The target is a helix-turn-helix domain-containing protein from Tsukamurella, and the sequence shown may be one domain of it.

Target sequence: MTTSSLGAPRVLLSAKQLEQRYGISVNTWRYWRQCGTGPAAVVLGKRKILYDVDVVERWIAARSEQETA

Starting antibody, heavy chain (HC) and light chain (LC), each numbered from its own first residue: VH: QVQLVQSGAEVKKPGSSVKVSCKASGGSISFYPVGWVRQAPGQGLEWVGSVIPFRDATNYARKFQGRVTITADKSSNIAYMELTSLRFEDTAVYYCARDGVELDLGTGRYHAPPLGVWGQGTTVTVSS VL: QSALTQPPSASGSPGQSVTISCTGTYNNDIDFDFVSWYQQHAGKVPKLMIFEVNKRPSGVPDRFSGSKSGNTASLTVSGLQAEDEADYYCSSLDSSTRVRVFGGGTKLTVL

A model of the two together, with the target as the first chain:
Amino acid sequence: MTTSSLGAPRVLLSAKQLEQRYGISVNTWRYWRQCGTGPAAVVLGKRKILYDVDVVERWIAARSEQETA
Amino acid sequence: QVQLVQSGAEVKKPGSSVKVSCKASGGSISFYPVGWVRQAPGQGLEWVGSVIPFRDATNYARKFQGRVTITADKSSNIAYMELTSLRFEDTAVYYCARDGVELDLGTGRYHAPPLGVWGQGTTVTVSS
Amino acid sequence: QSALTQPPSASGSPGQSVTISCTGTYNNDIDFDFVSWYQQHAGKVPKLMIFEVNKRPSGVPDRFSGSKSGNTASLTVSGLQAEDEADYYCSSLDSSTRVRVFGGGTKLTVL
């Protein structure tokens, strides 16, 4: 995972871009948002839902640490 | 893959409490909602609530708020549902369930089918 | 009292098709993009048959299919077989409360 320095621009991705990046379907990202289990989203305007890459990567890392159980 | 094994049947008196456990093996409960569904004799499926273990968050059906507590112990991979002030109408089979994981071979994408994995159920009988 | 309404029963003969409906009542925020269907044989644990309206989990025969139109989701069982006799439940999330809802269930009888 590439870390950004403080003050660098945030990289925001749509659910479609998350699908392309991580191989998890658009509707799974949307479902996880409705359940409250997915990474925190950024809401722009009334209907634009985006995800901060650093937030998604931390969310993934937390899952990976838990899989040792 | 992931399996959910629940604690054994319980016989309880009205006004008492019950705590049902749900142990996962072959996969973690930490990142998935663990839901609880009950079914009274001859009745349909009824949602009780869920816990999201890595967020320490819960969602309870309104009918059970104030009487139910759903928790998870991430280190032991066990979820619990506790129901207090038991009534005769709480007699039911109580299931735990977790979302599944599916690879769609047509698209190559992963999905999380809702309540794709179920425990065997725990019969709770409330009788005097 | 469920926000999702199903007919209490449905029936068909072997080889026929049967469709079971699941309709949202007014004043709910059920997201019909995430309807799932569960099969339960008498005395058995429920099994997921359909999710995301029309997707089948691995191991579910393609004679089980799903669709939606407006405020109604449908499960269709084609090529009906005796083993399809079971109770069927639809389910989804209320998007405003994040609480899951089940329909009242439909008993499918194979004649």
């Amino acid at each position: 995972m590439t870390t950004s320095s403080l003050g660098a621009p945030r990289v925001l991705l749509s659910a479609k871009q998350l699908e392309q990046r991580y191989g998890i379907s658009v509707n799974t990202w949307r479902y996880w948002r409705q359940c409250g289990t997915g990474p925190a989203a950024v809401v722009l305007g009334k209907r634009k839902i985006l995800y901060d890459v650093d937030v998604v990567e931390r969310w993934i890392a937390a899952r990976s640490e838990q899989e040792t159980a | 893959q992931v399996q959910l094994v629940q604690s054994g049947a319980e016989v309880k008196k009205p006004g008492s409490s019950v705590k049902v456990s749900c142990k996962a093996s072959g996969g973690s409960i930490s990142f998935y909602p663990v839901g609880w569904v009950r079914q009274a004799p001859g009745q349909g499926l009824e949602w009780v609530g869920s816990v999201i273990p890595f967020r320490d968050a819960t969602n309870y059906a309104r009918k059970f708020q104030g009487r139910v507590t759903i928790t998870a112990d991430k280190s032991s991979n066990i979820a619990y549902m506790e129901l207090t002030s038991l009534r005769f109408e709480d007699t039911a089979v109580y299931y735990c369930a977790r979302d599944g994981v599916e690879l769609d071979l047509g698209t190559g994408r992963y999905h999380a089918p809702p309540l794709g994995v179920w425990g065997q159920g725990t019969t709770v009988t409330v009788s005097s | 009292q469920s926000a999702l309404t199903q007919p209490p029963s449905a029936s068909g003969s072997p080889g026929q098709s049967v469709t079971i409906s699941c309709t949202g009542t007014y004043n709910n925020d059920i997201d019909f993009d995430f309807v799932s269907w569960y099969q339960q044989h008498a005395g058995k644990v429920p099994k997921l048959m359909i999710f995301e309206v029309n997707k089948r989990p691995s191991g579910v025969p393609d004679r089980f299919s799903g669709s939606k139109s407006g405020n109604t989701a449908s499960l269709t069982v084609s090529g009906l077989q005796a083993e399809d006799e079971a109770d069927y439940y639809c389910s989804s999330l209320d998007s405003s409360t994040r609480v899951r809802v089940f329909g009242g269930g439909t008993k499918l009888t194979v004649l």

Nothing described here was made or tested in a laboratory; the structures and the effects on binding are all computed predictions.

### Candidate 1: HC His111 and LC Phe34

This candidate combined two replacements, HC histidine 111 to tyrosine and LC phenylalanine 34 to histidine. The pair was strongly disfavored by the calculation, and the starting antibody remained the parent. In the parent, His111, in the third heavy-chain loop, hydrogen-bonded to target Ser25. Phe34, in the first light-chain loop, lay against Asn27, Arg30, Tyr31 and Gln34 on a target helix. With both replaced, the model found no reliable placement for the antibody, so the new contacts cannot be read. Histidine is smaller and more polar than phenylalanine, which may have weakened the light-chain side, but the two effects cannot be separated.

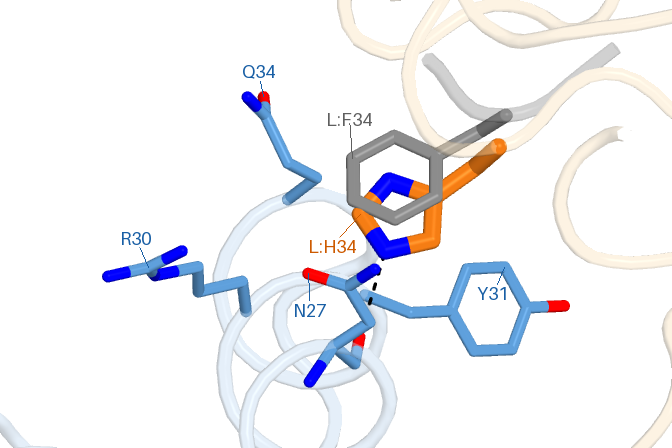
LC phenylalanine 34 to histidine near target Asn27, Arg30, Tyr31 and Gln34, with the old side chain in gray, the new one in orange and the target's residues in blue. These views use one predicted model apiece and draw its polar contacts as dashes; only those that persist from model to model count as bonds in the text.

### Candidate 2: HC His111

Here HC histidine 111 to arginine was the only replacement. It was strongly disfavored by the calculation, and the parent was kept. Because nothing else changed, the loss belongs to this position. The parent's His111 made a hydrogen bond to target Ser25; with arginine, the predicted complex no longer held together in a trustworthy form. Arginine is longer and carries a full positive charge, and a likely reading is that the space beside Ser25 suits neither its size nor its charge.

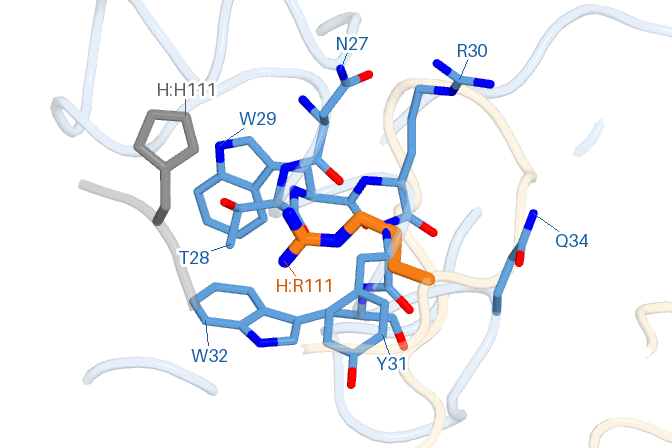
HC histidine 111 to arginine, laid onto the earlier design's pose, with target Thr28, Tyr31, Trp32 and neighboring residues.

### Candidate 3: HC Ser30 and HC Phe54

Two heavy-chain replacements came together: serine 30 to glutamine in the first loop and phenylalanine 54 to tyrosine in the second. The calculation disfavored them plainly, though not drastically, and the parent stood. On paper the contacts improved. Ser30 had only grazed target Gln66, whereas Gln30 lay firmly against it. Phe54 had rested on Thr37 and Trp59, and Tyr54 hydrogen-bonded to Trp59 and to the backbone of Thr37. The contacts therefore do not explain the result, and neither replacement can be singled out for it.

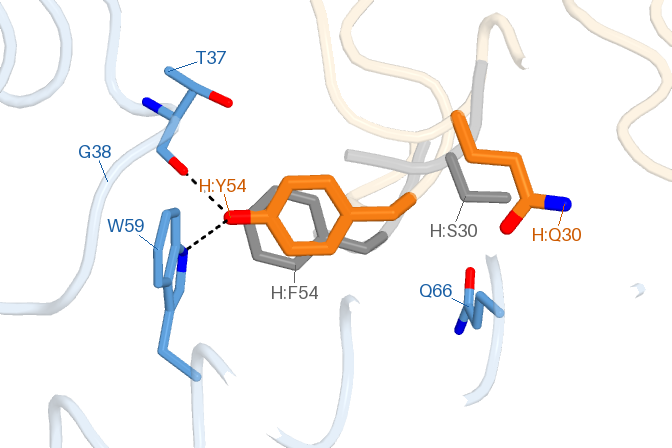
HC phenylalanine 54 to tyrosine and HC serine 30 to glutamine near target Thr37, Gly38, Trp59 and Gln66.

### Candidate 4: HC Arg55

The single replacement was HC arginine 55 to tyrosine, in the second heavy-chain loop. It was favored by the calculation and became the new parent. The arginine side chain had hydrogen-bonded to the backbone of target Gly36 and Gly38, in the loop after the recognition surface's main helix. Tyrosine gave up those bonds and packed against Thr37 instead. Nearby, HC Phe31 gained a backbone hydrogen bond to Thr37 and HC Pro33 moved from Thr37 to Cys35, while HC Phe54 lost Trp59 and LC Arg100 lost its hydrogen bond to Tyr31. The gain probably reflects an uncharged aromatic ring suiting this loop better than a charged chain with no acidic partner.

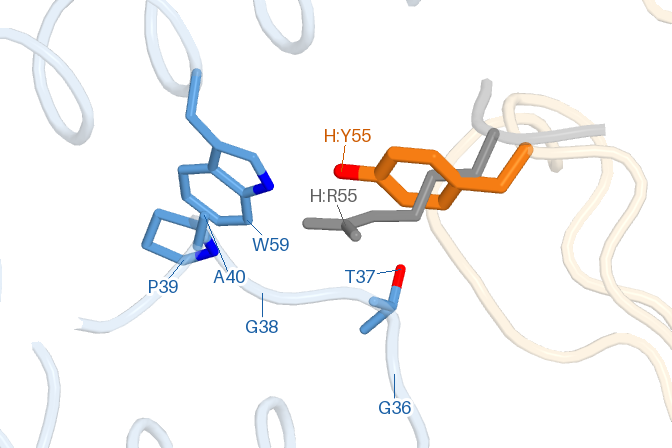
HC arginine 55 to tyrosine near target Gly36, Thr37, Gly38 and Trp59.

### Candidate 5: HC Tyr55 and HC Ala112

The newly installed HC tyrosine 55 was changed to leucine, together with HC alanine 112 to tyrosine. This pair was strongly disfavored by the calculation, leaving the parent in place. Tyr55 had packed on target Thr37, and Ala112, in the third heavy-chain loop, had sat against Trp32. The model gave no dependable pose for the new pair. Swapping alanine for a large ring at a close contact may have caused crowding, but the loss of the aromatic ring at 55 could also have contributed.

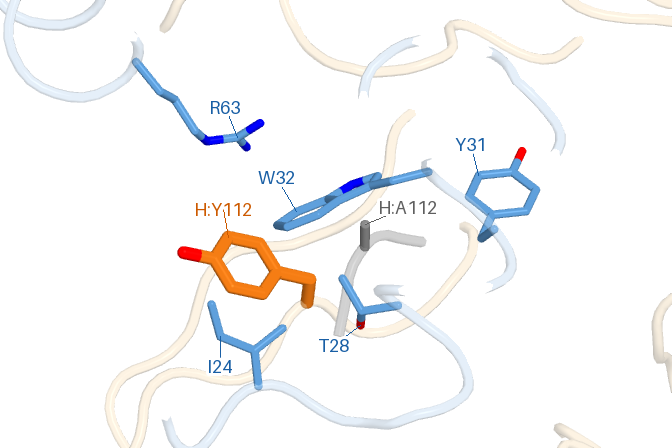
HC alanine 112 to tyrosine near target Ile24, Thr28, Tyr31 and Trp32.

### Candidate 6: HC Phe31 and HC His111

This candidate carried HC phenylalanine 31 to arginine and HC histidine 111 to arginine. The calculation disfavored it strongly, and the parent was unchanged. Phe31, in the first heavy-chain loop, had packed on target Trp59, Ala62, Arg63 and Gln66, with its backbone hydrogen-bonded to Thr37. His111 had contacted Ser25. No reliable pose came back. Placing arginine at 31 would bring a positive charge toward Arg63, a plausible source of repulsion. Even so, arginine at 111 had already failed alone on the earlier parent, so this result says little about position 31 by itself.

### Candidate 7: HC Phe54 and HC Leu105

HC phenylalanine 54 to tyrosine returned, now on the Tyr55 parent and paired with HC leucine 105 to alanine in the third loop. This time the calculation favored the candidate, which became the parent. The direct contacts hardly moved: residue 54 brushed target Ala62 before and after, and residue 105 had no steady contact with the target in either form. The one recorded gain was elsewhere, where LC Arg100 recovered its hydrogen bond to Tyr31. The contacts do not show which replacement helped. They do show that Tyr54 is acceptable in this setting, despite its part in the disfavored third candidate.

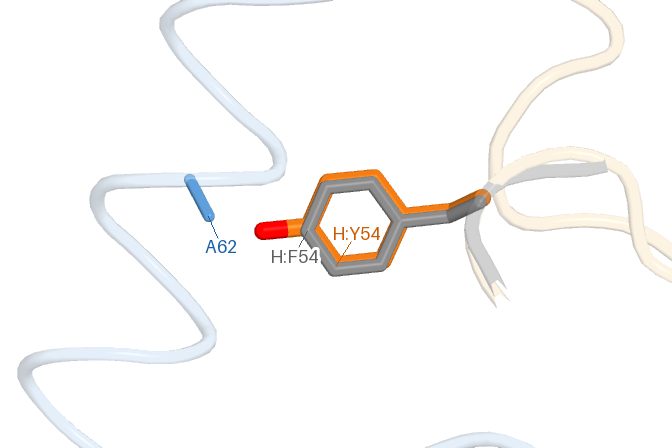
HC phenylalanine 54 to tyrosine near target Ala62.

### Candidate 8: HC Phe31 and HC Pro114

The replacements were HC phenylalanine 31 to valine and HC proline 114 to lysine. Together they were strongly disfavored by the calculation, and the parent was retained. Phe31 still covered target Trp59, Ala62, Arg63 and Gln66, while Pro114, late in the third heavy-chain loop, packed on Tyr31. The antibody lost its dependable placement. Valine is nonpolar like phenylalanine but much smaller, so it probably could not cover the same four residues. Lysine at 114 may have done harm as well, and the two were not tested apart.

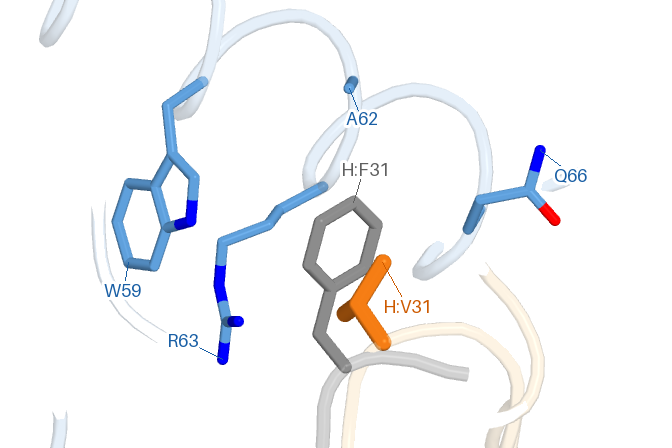
HC phenylalanine 31 to valine near target Trp59, Ala62, Arg63 and Gln66.

### Candidate 9: HC Ile52 and HC Tyr54

Both replacements fell in the second heavy-chain loop: isoleucine 52 to threonine and tyrosine 54 to threonine. The result was strongly disfavored by the calculation, so the parent stayed. A pose was still predicted, which makes the changes readable. Ile52 had packed on target Gly36 and Thr37, and Thr52 kept only Thr37. Tyr54 had grazed Ala62, and Thr54 had no steady contact. HC Phe31 also lost its backbone hydrogen bond to Thr37 and its packing on Trp59. Threonine is smaller than either original residue, and the reduced cover probably loosened this side of the interface.

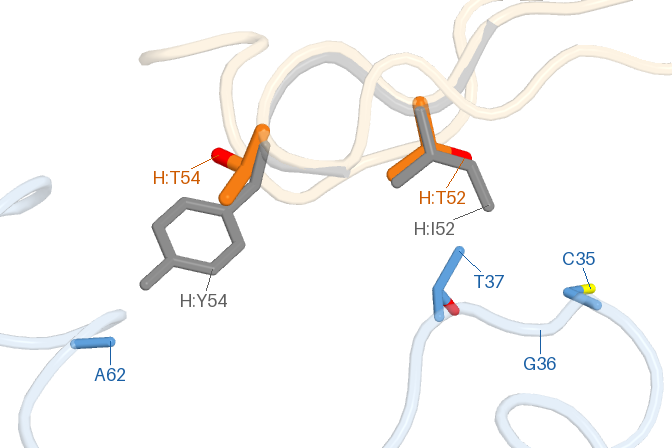
HC isoleucine 52 to threonine and HC tyrosine 54 to threonine near target Cys35, Gly36, Thr37 and Ala62.

### Candidate 10: HC Arg109 and HC Pro113

In the third heavy-chain loop, arginine 109 was changed to isoleucine and proline 113 to leucine. The candidate was favored by the calculation and became the parent. Arg109 had formed a salt bridge with target Glu19 and packed on Gly23 and Ser25. Isoleucine gave up the salt bridge, kept those neighbors and added Ile24. Residue 113 did not steadily touch the target in either form. HC Ala112 gained a backbone hydrogen bond to Thr28 as HC Tyr110 lost its own. A nonpolar side chain beside Ile24 is a reasonable explanation, though leucine 113 may have contributed.

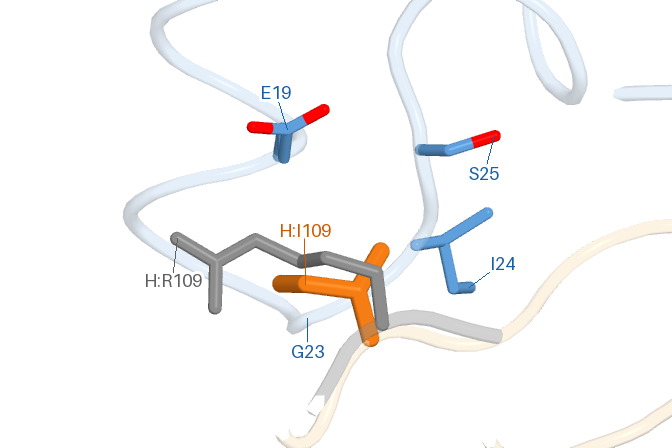
HC arginine 109 to isoleucine near target Glu19, Gly23, Ile24 and Ser25.

### Candidate 11: LC Ser95 and LC Arg98

Two residues in the third light-chain loop changed: serine 95 to leucine and arginine 98 to lysine. The calculation was indifferent, and the parent was kept. Ser95 had only grazed target Gln34, while Leu95 packed against it. Arg98 had hydrogen-bonded to the backbone of Gln34 and packed on Gln34, Cys35 and Gly36; Lys98 kept the positive charge but made only slight contact with Arg33 and Gln34. The new packing at 95 may have offset what was lost at 98.

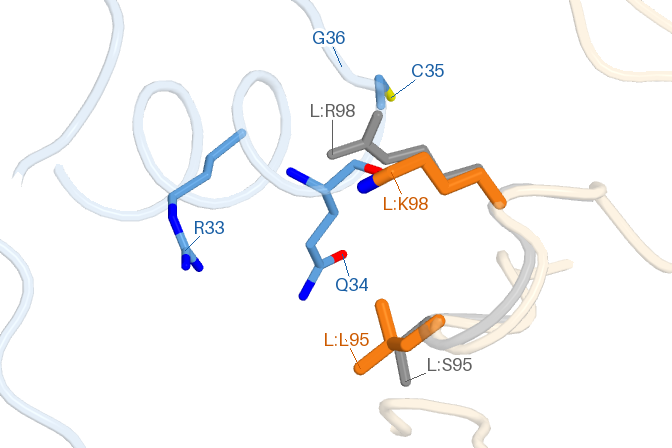
LC arginine 98 to lysine and LC serine 95 to leucine near target Arg33, Gln34, Cys35 and Gly36.

### Candidate 12: HC Ile109, HC Tyr110 and HC Ala112

Three replacements were made in the third heavy-chain loop: isoleucine 109 to alanine, tyrosine 110 to aspartate and alanine 112 to phenylalanine. The set was strongly disfavored by the calculation, and the parent held. In the parent, Ile109 packed on target Glu19, Gly23, Ile24 and Ser25. Tyr110 exchanged backbone hydrogen bonds with Gly23 and Ser25 and packed on Ile24, and Ala112 met Thr28 and Tyr31. The model no longer gave a credible pose. Aspartate would put a negative charge beside nonpolar Ile24, a likely problem, but the three changes cannot be ranked.

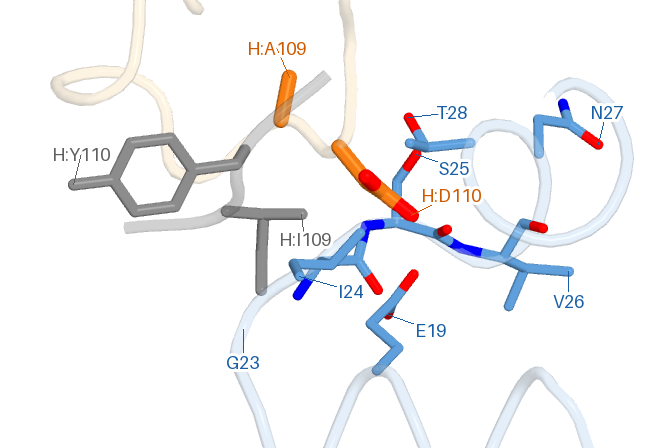
HC tyrosine 110 to aspartate and HC isoleucine 109 to alanine, laid onto the earlier design's pose, near target Glu19, Gly23, Ile24 and Ser25.

### Candidate 13: LC Asp31

LC aspartate 31 to asparagine, in the first light-chain loop, was tried alone. It was neither favored nor disfavored by the calculation, so the parent did not change. Asp31 had hydrogen-bonded to target Gln34, whereas Asn31 only brushed it. Far from this site, HC Ser28 lost its packing on Glu67. The two side chains are nearly the same size and both polar, which may be why the exchange mattered so little.

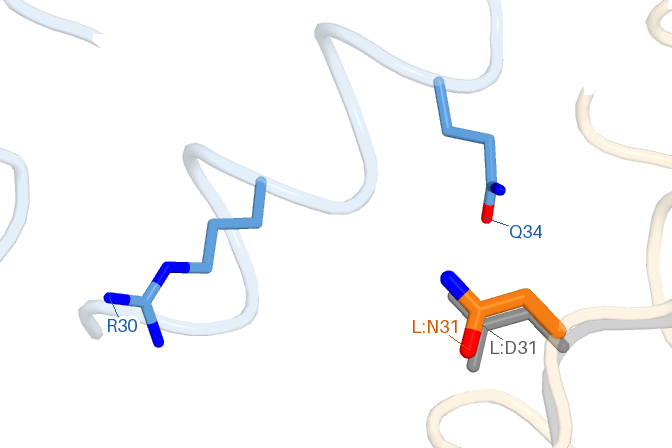
LC aspartate 31 to asparagine near target Arg30 and Gln34.

### Candidate 14: HC Tyr110 and HC Pro114

The third heavy-chain loop received tyrosine 110 to phenylalanine and proline 114 to tryptophan. Strongly disfavored by the calculation, the pair was dropped and the parent retained. The local contacts looked intact: Phe110 kept the backbone hydrogen bonds with target Gly23 and Ser25 and the packing on Ile24, and Trp114 still packed on Tyr31. The losses lay elsewhere, as HC Phe31 left Trp59 and HC Tyr55 lost hydrogen bonds to Trp59 and to the backbone of Gly38. The much bulkier tryptophan may have shifted the antibody, but the contacts do not prove it.

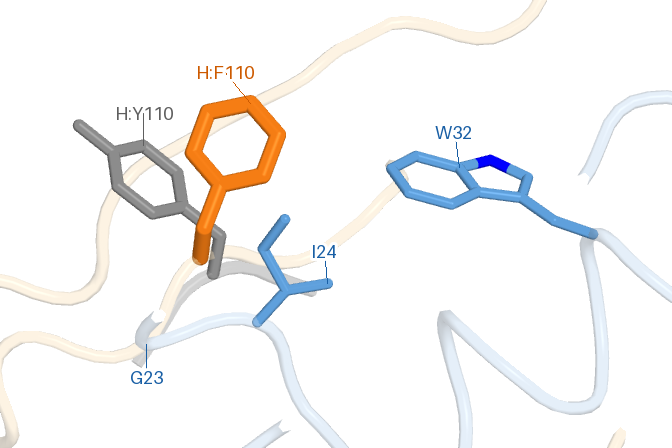
HC tyrosine 110 to phenylalanine near target Gly23, Ile24 and Trp32.

### Candidate 15: HC Ala112

HC alanine 112 to threonine was the sole replacement. The calculation saw no real difference, and the parent remained. Residue 112 kept its backbone hydrogen bond to target Thr28 and its packing on Thr28 and Tyr31, and threonine added a hydrogen bond to Thr28. Against that, HC His111 lost its hydrogen bond to Ser25 and HC Ser28 its packing on Glu67. The gain and the losses may have balanced. A small polar side chain was at least tolerated here.

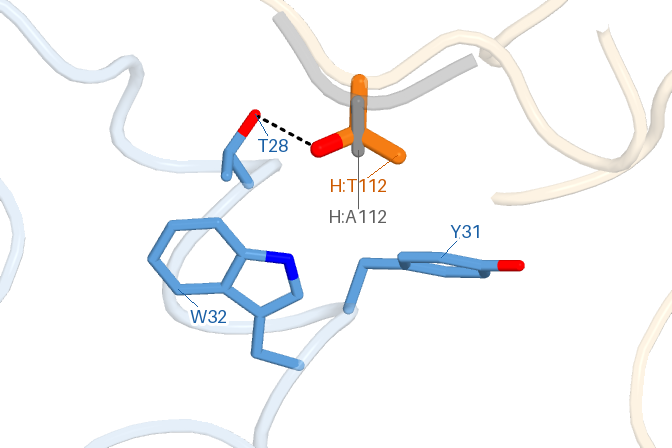
HC alanine 112 to threonine near target Thr28, Tyr31 and Trp32.

### Candidate 16: HC Gly100, LC Asp31 and LC Lys55

This candidate joined HC glycine 100 to aspartate, LC aspartate 31 to asparagine and LC lysine 55 to arginine. It was favored by the calculation and became the parent. Asn31 now hydrogen-bonded to target Gln34 and packed on it, while residues HC 100 and LC 55 had no steady target contact before or after. Elsewhere, HC Tyr54 reached Gln66, HC Ala112 reached Trp32 and LC Arg98 added a hydrogen bond to the backbone of Arg33; HC Tyr55 lost its hydrogen bonds to Gly38 and Trp59. Asparagine 31 alone had made no difference on the previous parent, so the gain probably needed at least one of the other two replacements. The contacts do not say how.

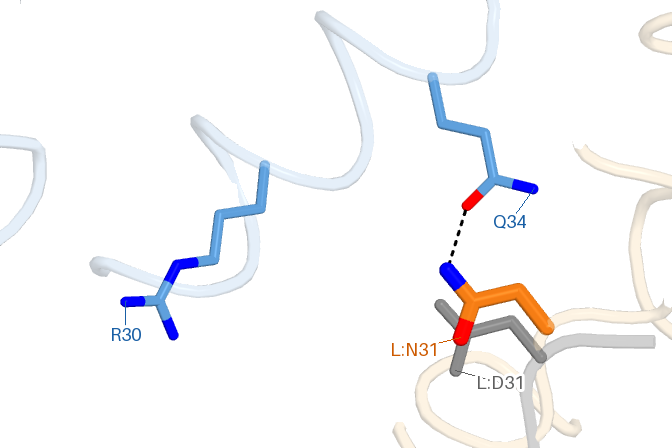
LC aspartate 31 to asparagine near target Arg30 and Gln34.

### Candidate 17: HC Ile52, HC Pro114 and LC Phe34

The three replacements were HC isoleucine 52 to glutamine, HC proline 114 to serine and LC phenylalanine 34 to glutamate. They were plainly disfavored by the calculation, and the parent was kept. Gln52 held target Thr37 but lost Gly36, and Ser114 still packed on Tyr31. The largest direct loss was at LC 34, where phenylalanine had covered Asn27, Arg30, Tyr31 and Gln34 and glutamate kept only Tyr31. Glutamate lacks the broad nonpolar ring, and no salt bridge with Arg30 appeared to compensate. HC Ser28 and Ser30 also lost contacts, so the blame remains shared.

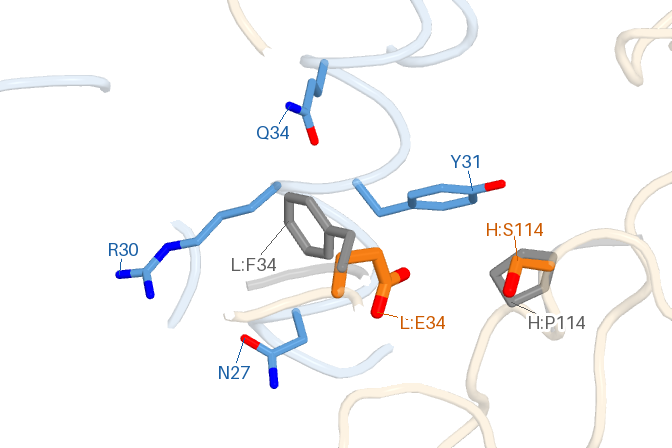
LC phenylalanine 34 to glutamate and HC proline 114 to serine near target Asn27, Arg30, Tyr31 and Gln34.

### Candidate 18: HC His111 and LC Arg100

HC histidine 111 to glycine was combined with LC arginine 100 to isoleucine. The calculation disfavored the pair strongly, and the parent stood. His111 had hydrogen-bonded to target Ser25 and packed on it, and Arg100, in the third light-chain loop, had hydrogen-bonded to Tyr31. Neither new side chain can form a hydrogen bond, a likely reason that the model lost its dependable pose. Which loss mattered more is unresolved.

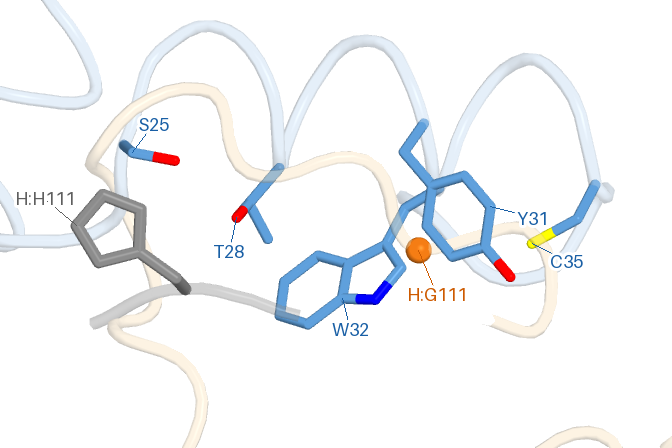
HC histidine 111 to glycine, laid onto the earlier design's pose, near target Ser25, Thr28, Tyr31 and Trp32.

### The final design and its lessons

The best design overall was the sixteenth candidate, strongly favored by the calculation over the starting antibody. Its sequence: VH: QVQLVQSGAEVKKPGSSVKVSCKASGGSISFYPVGWVRQAPGQGLEWVGSVIPYYDATNYARKFQGRVTITADKSSNIAYMELTSLRFEDTAVYYCARDDVELDAGTGIYHALPLGVWGQGTTVTVSS VL: QSALTQPPSASGSPGQSVTISCTGTYNNDINFDFVSWYQQHAGKVPKLMIFEVNRRPSGVPDRFSGSKSGNTASLTVSGLQAEDEADYYCSSLDSSTRVRVFGGGTKLTVL

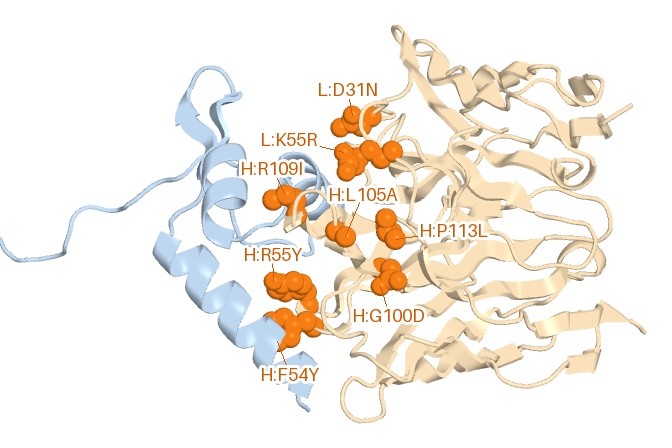
The whole final complex, with the target in pale blue, the antibody in pale orange and the side chains that differ from the start as orange spheres.

The predictions favor an antibody that grips the target's helix from Asn27 to Cys35, the loops on either side of it, and the later helical stretch from Trp59 to Glu67.

Beside Gly23, Ile24 and Ser25, they favor a nonpolar residue at HC 109, where isoleucine replaced arginine in a favored pair, and the backbone pairing of HC Tyr110. HC His111 should stay: arginine failed there alone, and tyrosine and glycine failed in combinations. HC 112 should be small, since alanine and threonine scored alike, while tyrosine and phenylalanine appeared only in strongly disfavored sets.

Around Thr37, tyrosine at HC 55 is the clearest single gain. Isoleucine at HC 52 looks worth keeping, because threonine and glutamine both lost contact with Gly36, though never as lone changes. For Trp59, Ala62, Arg63 and Gln66, a large aromatic at HC 31 seems best; arginine and valine both failed, each with a partner. Tyrosine at HC 54 depends on its surroundings.

On the light chain, phenylalanine at 34 suits Asn27, Arg30, Tyr31 and Gln34 better than histidine or glutamate appeared to, again with other changes present. Position 31 accepts aspartate or asparagine. Arginine at 98 can reach the backbone of Arg33 and Gln34, though lysine was tolerated alongside leucine 95. Arginine at 100 is best kept for its hydrogen bond to Tyr31.

What to avoid, on these predictions, is extra positive charge near Ser25, bulk at HC 112, and shrinking the nonpolar side chains that cover the helices. Proline at HC 114 is also the safer choice, since lysine, tryptophan and serine all appeared in disfavored sets, although none was tested alone.